A lone tryptophan sits among phenylalanines, valines and methionines on a largely helical patch of the bacterial protein GlcG. That patch is the target site for a minibinder of 75 residues. None of the binders described here has been made or assayed, so the structures and the effects on binding are all predictions.

Target sequence: MIEMTLEMAEQAVKAAQAKAVELGTPMSVSVVDEAGRLVLCARGDGASFSTTDTSKAKAVAAAAFRRPTKEMNELRESAPQFWGNVAHVFMGQALPSIGAVPIRKDGRVIGAIGCGGGTGQQDHECAEAGVAALEG

Starting binder: SNILRLREDGVDIVFDEDTGRLEVIDDSPDSDREDTLTVIFHEDGTVTKRQNAKDPKKYFPLIFKFFRRNYFGDD

Modelled complex:
Amino acid sequence: MIEMTLEMAEQAVKAAQAKAVELGTPMSVSVVDEAGRLVLCARGDGASFSTTDTSKAKAVAAAAFRRPTKEMNELRESAPQFWGNVAHVFMGQALPSIGAVPIRKDGRVIGAIGCGGGTGQQDHECAEAGVAALEG
Amino acid sequence: SNILRLREDGVDIVFDEDTGRLEVIDDSPDSDREDTLTVIFHEDGTVTKRQNAKDPKKYFPLIFKFFRRNYFGDD
């Protein structure tokens, strides 16, 4: 079985950060494994220090829910009482907010990548760039 | 009312969507007491959280599984 490695996390972070530079938006990028354990976090030059925590918490949510956190936007809009506040259940350790995407190998979630610092859509695009770098 | 639940390994997770009340109740046979975590999502957007569990993070894998099963159809 393929598991998340540091080398994979480095490739994904490099691609996500390159996308952030292309967008002109300083970001932090975090990669976690399938259990939400941090593998690598890189705060891009000029990114707020708080983005390291938010990027990690988004990645944890993507790994734990096994889907992009963008999908929580629809749930948040339709049931905001619950989904707008669900992070309270996890004491802030999981943040189901747009900007994180699971990393899959052979149909299995082996981890996730999360980005923070831009708009939600920009964060999501950078996370997707990270995943795309591992699909080649 | 719509009540969603998971029971696994002596832990009950119950969510009443109508009242916004989520309960995690651990009555495992190795404990002299129930450990609990209660989260209430109020209509005004505020949240009440009560716990007597010393380490509620140990329930997170089951809480994630509860949400996957009930909202995303995953097992």

The binder meets the site with a helix, from K57 to F72, and with strand residues F15, L22, V39, F41 and V47. Each variant is built on the best design so far, the incumbent, and compared with it.

Y71L edits the binder helix where the tyrosine lies against target F82 and W83. The variant ranks about level with the incumbent and is not kept. Leucine holds on to W83 and gives up F82, while binder F60 picks up target Q93. In this setting, a nonpolar side chain of leucine's reach seems able to stand in for the ring and its hydroxyl.

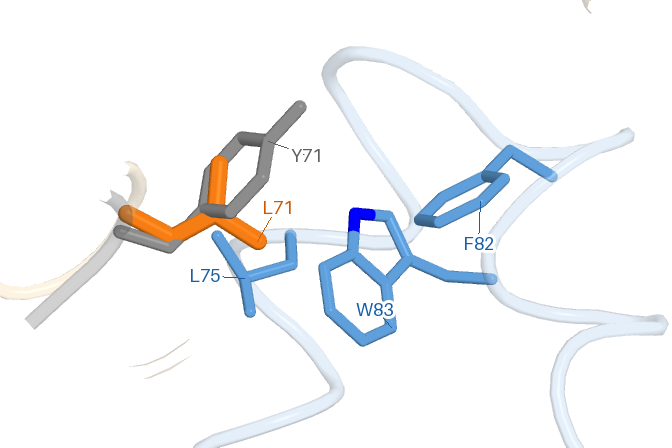
Y71L beside target L75, F82 and W83, with the old side chain gray, the new one orange and target residues blue. In every panel, a dashed line is a polar contact in that particular model; the text counts only contacts that most of the models share.

H42Y replaces a strand histidine that only grazes target Q81. The modelled interface is essentially unchanged, and the incumbent stays. Tyrosine makes the same glancing contact, probably because this position is too peripheral for a larger ring to matter.

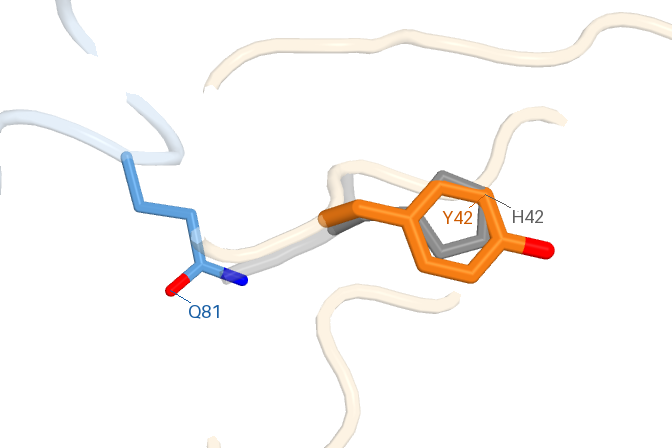
H42Y next to target Q81.

F67Q puts an amide in the binder helix, where the phenylalanine nestles among target F65, F82, W83, V86 and F90. This variant ranks lower. It cannot be placed reliably on the target, so its contacts are unknown. A likely cause is the cost of burying a polar group among hydrophobic side chains that offer it little hydrogen bonding.

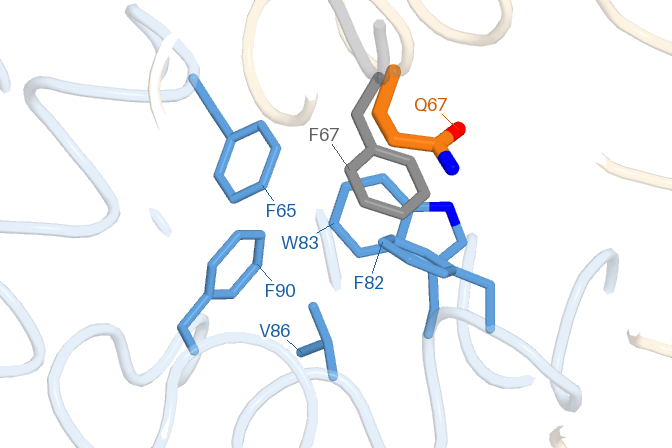
F67Q with target F65, F82, W83, V86 and F90.

F41M and F64R come together. Binder F41, on a strand, makes a backbone hydrogen bond to target Q81 and touches Q81, F82, N85, V86 and V89; binder F64, on the helix, covers target A64, F65, F90 and A94. The pair is inferior by the score, and no dependable bound arrangement emerges. A charge in a nonpolar pocket is a plausible problem, as is the loss of the strand's ring, but the effects cannot be separated.

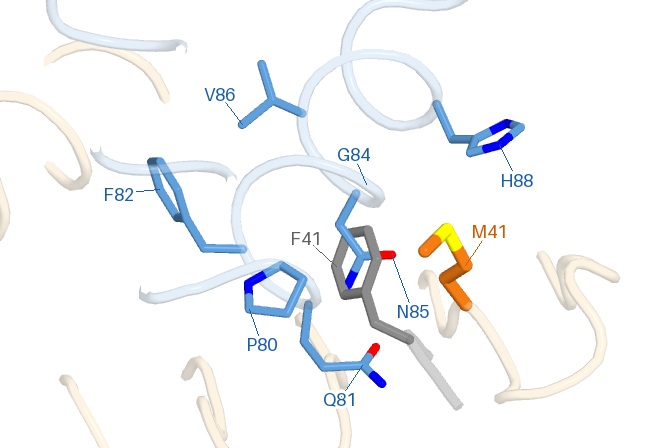
F41M with nearby target residues, including Q81, F82, N85 and V86.

F15L shrinks a strand residue that rests on target F82. The modelled interface improves, and the edit is carried forward. Leucine still meets F82, and binder E43 now touches target Q81. The contact evidently does not need an aromatic ring, and the smaller side chain may let the sheet settle more comfortably.

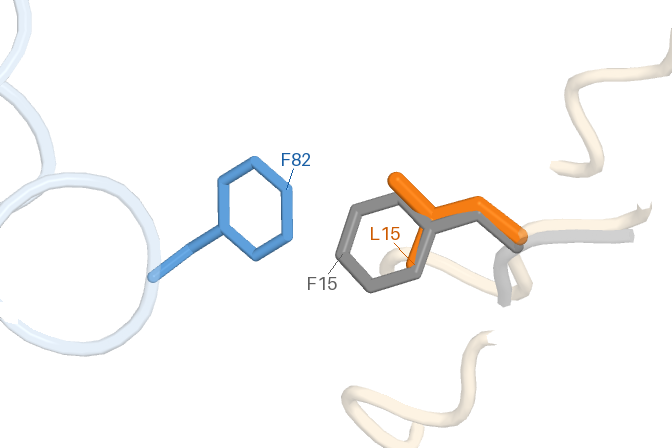
F15L against target F82.

F67L returns to the helix position surrounded by target F65, F82, W83, V86 and F90. The variant ranks higher and becomes the incumbent. Leucine keeps F65, F82 and W83. Elsewhere binder K57 gains target M91, while binder E43, K49 and P56 lose target Q81, H88 and M91 respectively. The contacts alone do not explain the gain. Taken with F67Q, it suggests that the pocket needs hydrophobic character but accommodates leucine more easily than a rigid ring.

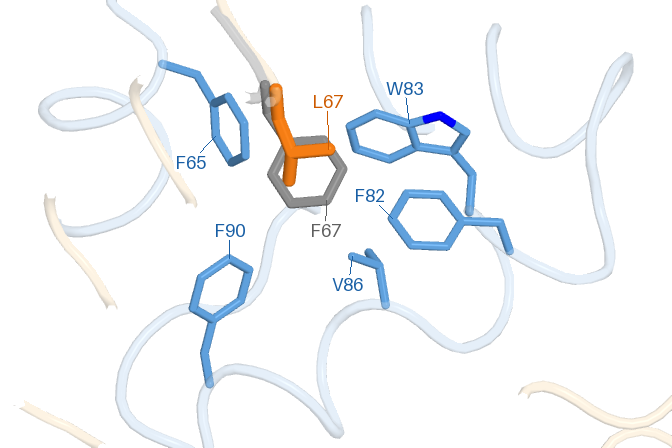
F67L among target F65, F82, W83, V86 and F90.

Y71V shortens the helix tyrosine, which in this incumbent touches target L75 and W83. The modelled interface deteriorates sharply. Valine reaches only W83; binder F41 loses its backbone hydrogen bond to target Q81, and binder F60 loses target V89 and Q93. Valine is shorter than the leucine tolerated earlier, and its branch next to the backbone suits helices poorly. Either could matter, although the surrounding binder has also changed since then.

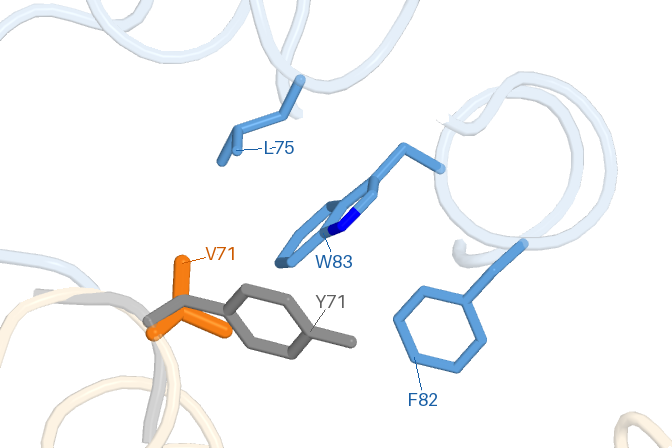
Y71V near target L75, F82 and W83.

F60Y and F64W enlarge rings on neighboring turns of the binder helix. F60 lies on target V89, F90, M91 and Q93, and F64 on target A64, F65, F90 and A94. Together they rank far lower. The tyrosine hydrogen-bonds to the V89 backbone but otherwise contacts only F90, and the tryptophan misses A94. Binder K57 leaves target M91 and Q93, and the bond from binder F41 to target Q81 breaks. The added bulk may displace the helix, though this variant cannot apportion the blame.

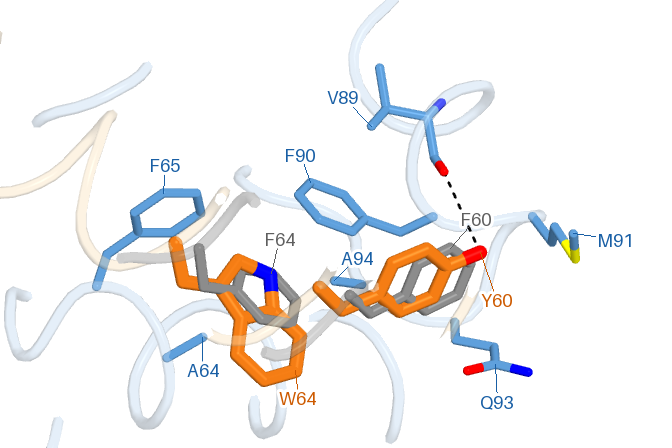
F60Y and F64W with target A64, F65, V89, F90, M91, Q93 and A94.

F72L alters the end of the binder helix, where the ring spans target R67, M72 and L75. By the score, the result is inferior. Leucine retains R67 and M72 and adds target F65 and a backbone hydrogen bond to R67, but it loses L75. The salt bridge between binder D74 and target R67 also disappears. The ring's reach toward L75 may be worth more than the new contacts.

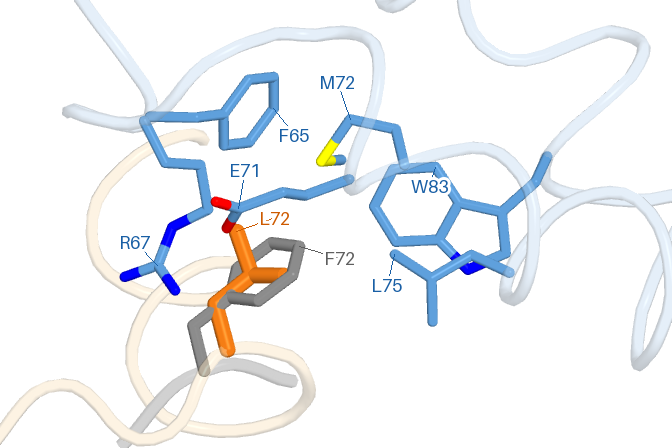
F72L with target residues including F65, R67, M72 and L75.

F60N is paired with Y71F, both on the helix. The original F60 covers target V89, F90, M91 and Q93, while Y71 leans on target L75 and W83. The modelled interface deteriorates. Asparagine touches only F90, hydrogen-bonding to its backbone, and the new phenylalanine keeps W83 without L75. The backbone hydrogen bond to target Q81 passes from binder F41 to E43. Reduced nonpolar coverage at either edited position could account for the result.

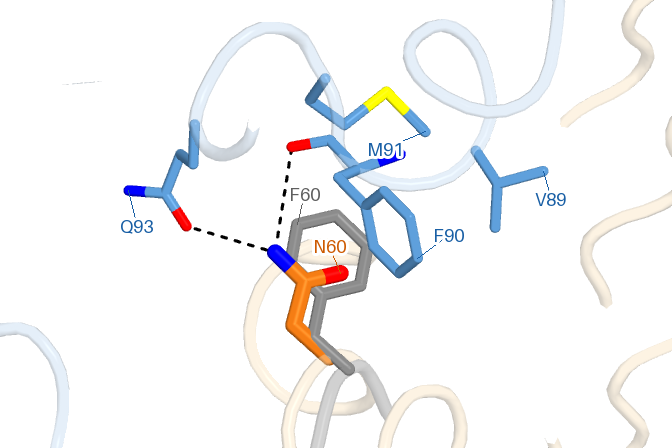
F60N beside target V89, F90, M91 and Q93.

F41S and Y71V reduce side chains on the sheet and the helix. Binder F41 contacts target Q81, F82, N85 and V89, with its backbone bond to Q81, and Y71 contacts target L75 and W83. This combination is far inferior by the score. Serine is left with N85 alone, while valine here keeps both L75 and W83. Stripping the strand of its ring looks costly, but Y71V already ranks far lower alone, so the serine's share is uncertain.

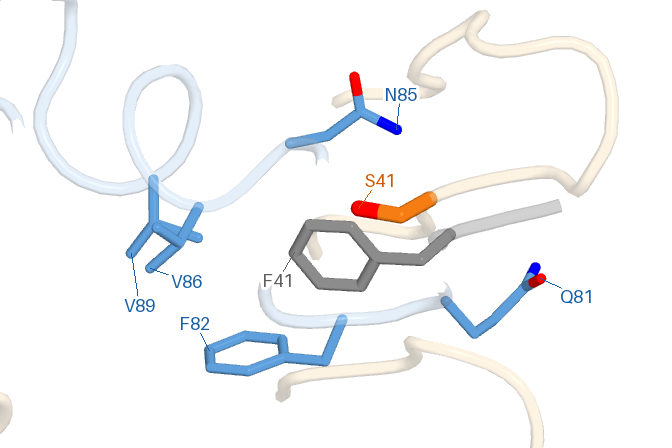
F41S with target Q81, F82, N85, V86 and V89.

F60Y, now alone, adds a hydroxyl to the ring lying over target V89, F90, M91 and Q93. It ranks lower than the incumbent. Tyrosine again bonds to the V89 backbone and rests only on F90, and binder F41 again loses its bond to target Q81. Satisfying the hydroxyl may pull the ring out of its broader seat. The drop is smaller than with F64W included, which suggests that the tryptophan at 64 does harm of its own in that pair.

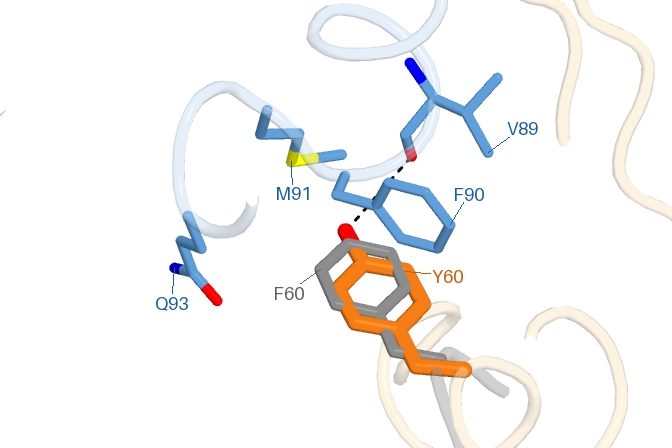
F60Y over target V89, F90, M91 and Q93.

F72I exchanges the helix-end ring that meets target R67, M72 and L75 for a branched aliphatic chain. The modelled interface deteriorates severely. Like leucine, isoleucine touches target F65, R67 and M72 and makes a backbone bond to R67, while L75 and the salt bridge from binder D74 are lost. A new salt bridge joins binder D75 to target R104. The contacts do not explain why it fares worse than leucine; its weaker preference for helices may contribute.

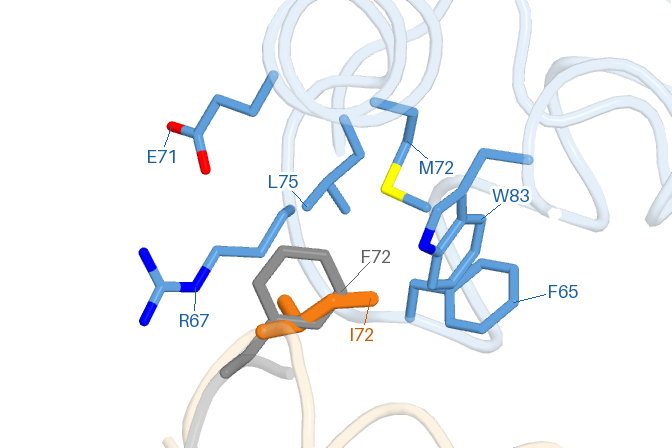
F72I amid target residues including F65, R67, M72 and L75.

F60N and I63L change adjacent helix turns. Both original residues touch target V89 and F90, and F60 extends to M91 and Q93. The variant ranks lower. Asparagine sits against F90 and hydrogen-bonds to its backbone and to Q93, while leucine keeps only V89. Binder L37 and K49 gain target M91. The new polar bonds apparently fail to repay the lost hydrophobic contact, though neither edit is tested alone.

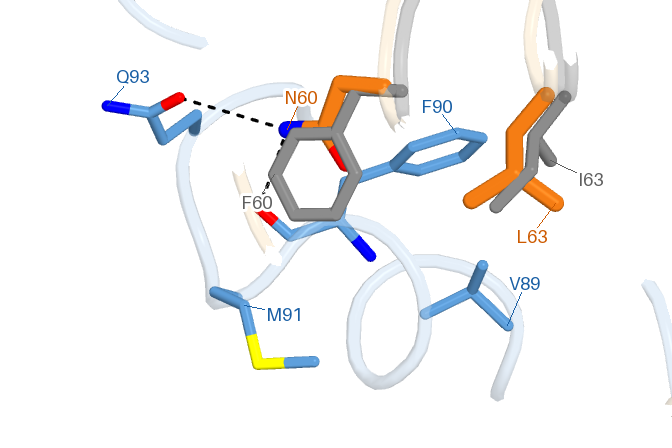
F60N and I63L with target V89, F90, M91 and Q93.

F60Q places a longer amide at the helix position that covers target V89, F90, M91 and Q93. It is inferior to the incumbent by the score. Glutamine retains only F90, and no contacts change elsewhere. That makes this fairly direct evidence that the position benefits from a broad nonpolar face.

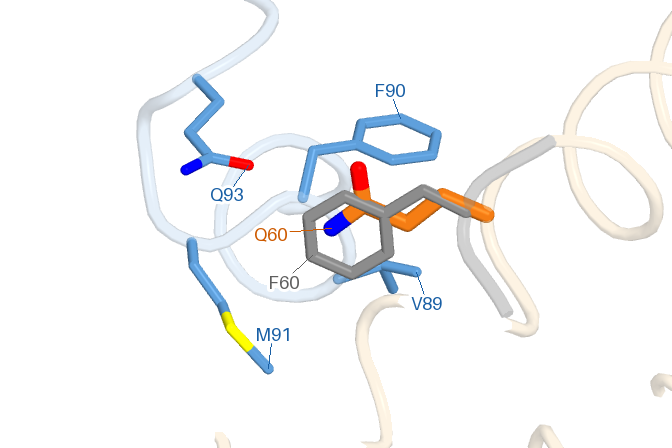
F60Q next to target V89, F90, M91 and Q93.

V47I adds a carbon to a strand residue in contact with target N85 and H88. The modelled interface deteriorates. Isoleucine has the same partners, but binder V39, K57 and F60 lose target V89, M91 and Q93 respectively, while binder P56 gains M91. The extra bulk may act as a wedge at a spot that is already filled.

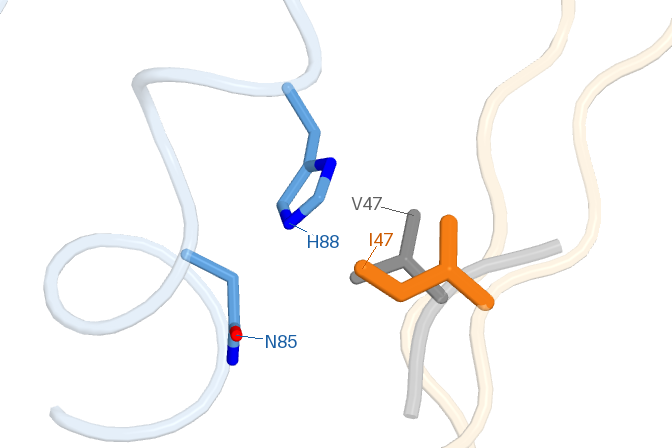
V47I against target N85 and H88.

T36V and F60W edit a strand and the helix. Binder T36 has no persistent contact with the target, whereas F60 lies across target V89, F90, M91 and Q93. The pair is superior by the score, and both edits are kept. Valine likewise makes no lasting contact, and tryptophan covers F90, M91 and Q93. Binder K57 now hydrogen-bonds to Q93 and binder E43 touches target Q81, while binder positions 39, 41 and 60 all release V89. The broad indole plausibly suits this surface, but valine's preference for strands could also help, so neither edit can take sole credit.

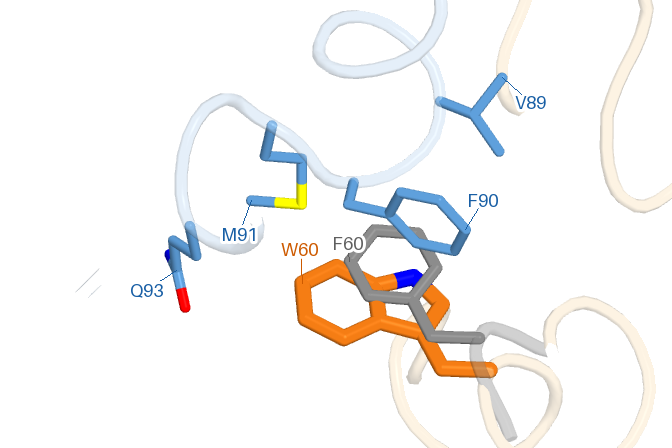
F60W over target V89, F90, M91 and Q93.

The best design overall carries F15L, T36V, F60W and F67L. It ranks far higher than the starting binder, and its interface is predicted with confidence.

Final binder: SNILRLREDGVDIVLDEDTGRLEVIDDSPDSDREDVLTVIFHEDGTVTKRQNAKDPKKYWPLIFKFLRRNYFGDD

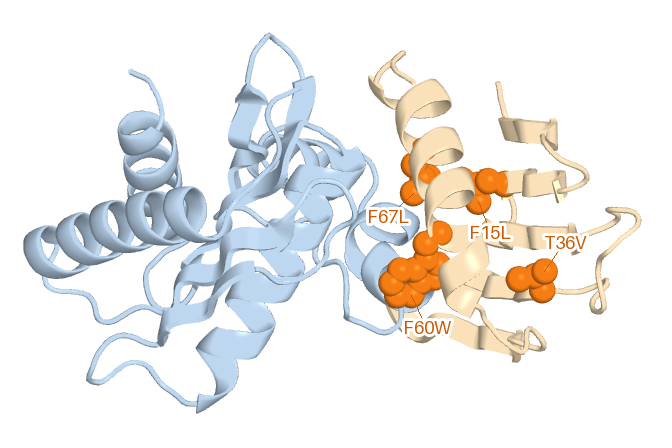
The final complex, with the target pale blue, the binder pale orange and the side chains that differ from the start as orange spheres.

Against GlcG, the predictions favor a hydrophobic helix face laid across target F65, F82, W83 and F90, with each side chain sized to its place. Binder position 60 does best with a broad ring lacking a hydroxyl: phenylalanine, or tryptophan as tried alongside V36. Position 67 prefers leucine to phenylalanine, and position 72 prefers a phenylalanine that reaches target L75. Tyrosine at 71 covers target L75 and W83, with leucine tolerated in the starting design. Binder I63 and F64 complete the face, although their replacements appear only in paired edits.

On the binder's sheet, the models favor leucine at 15 against target F82 and valine at 47 against target N85 and H88, and they retain F41 with its backbone bond to target Q81. Other polar contacts line the rim, among them binder K57 with target Q93 and binder D74 with target R67, though no edit tests them directly. The predictions argue against amides at binder positions 60 and 67, tyrosine at 60, valine at 71, leucine or isoleucine at 72, and extra bulk at 47 and probably 64. In these variants, a new hydrogen bond at an edited position does not make up for the nonpolar contact surrendered with it.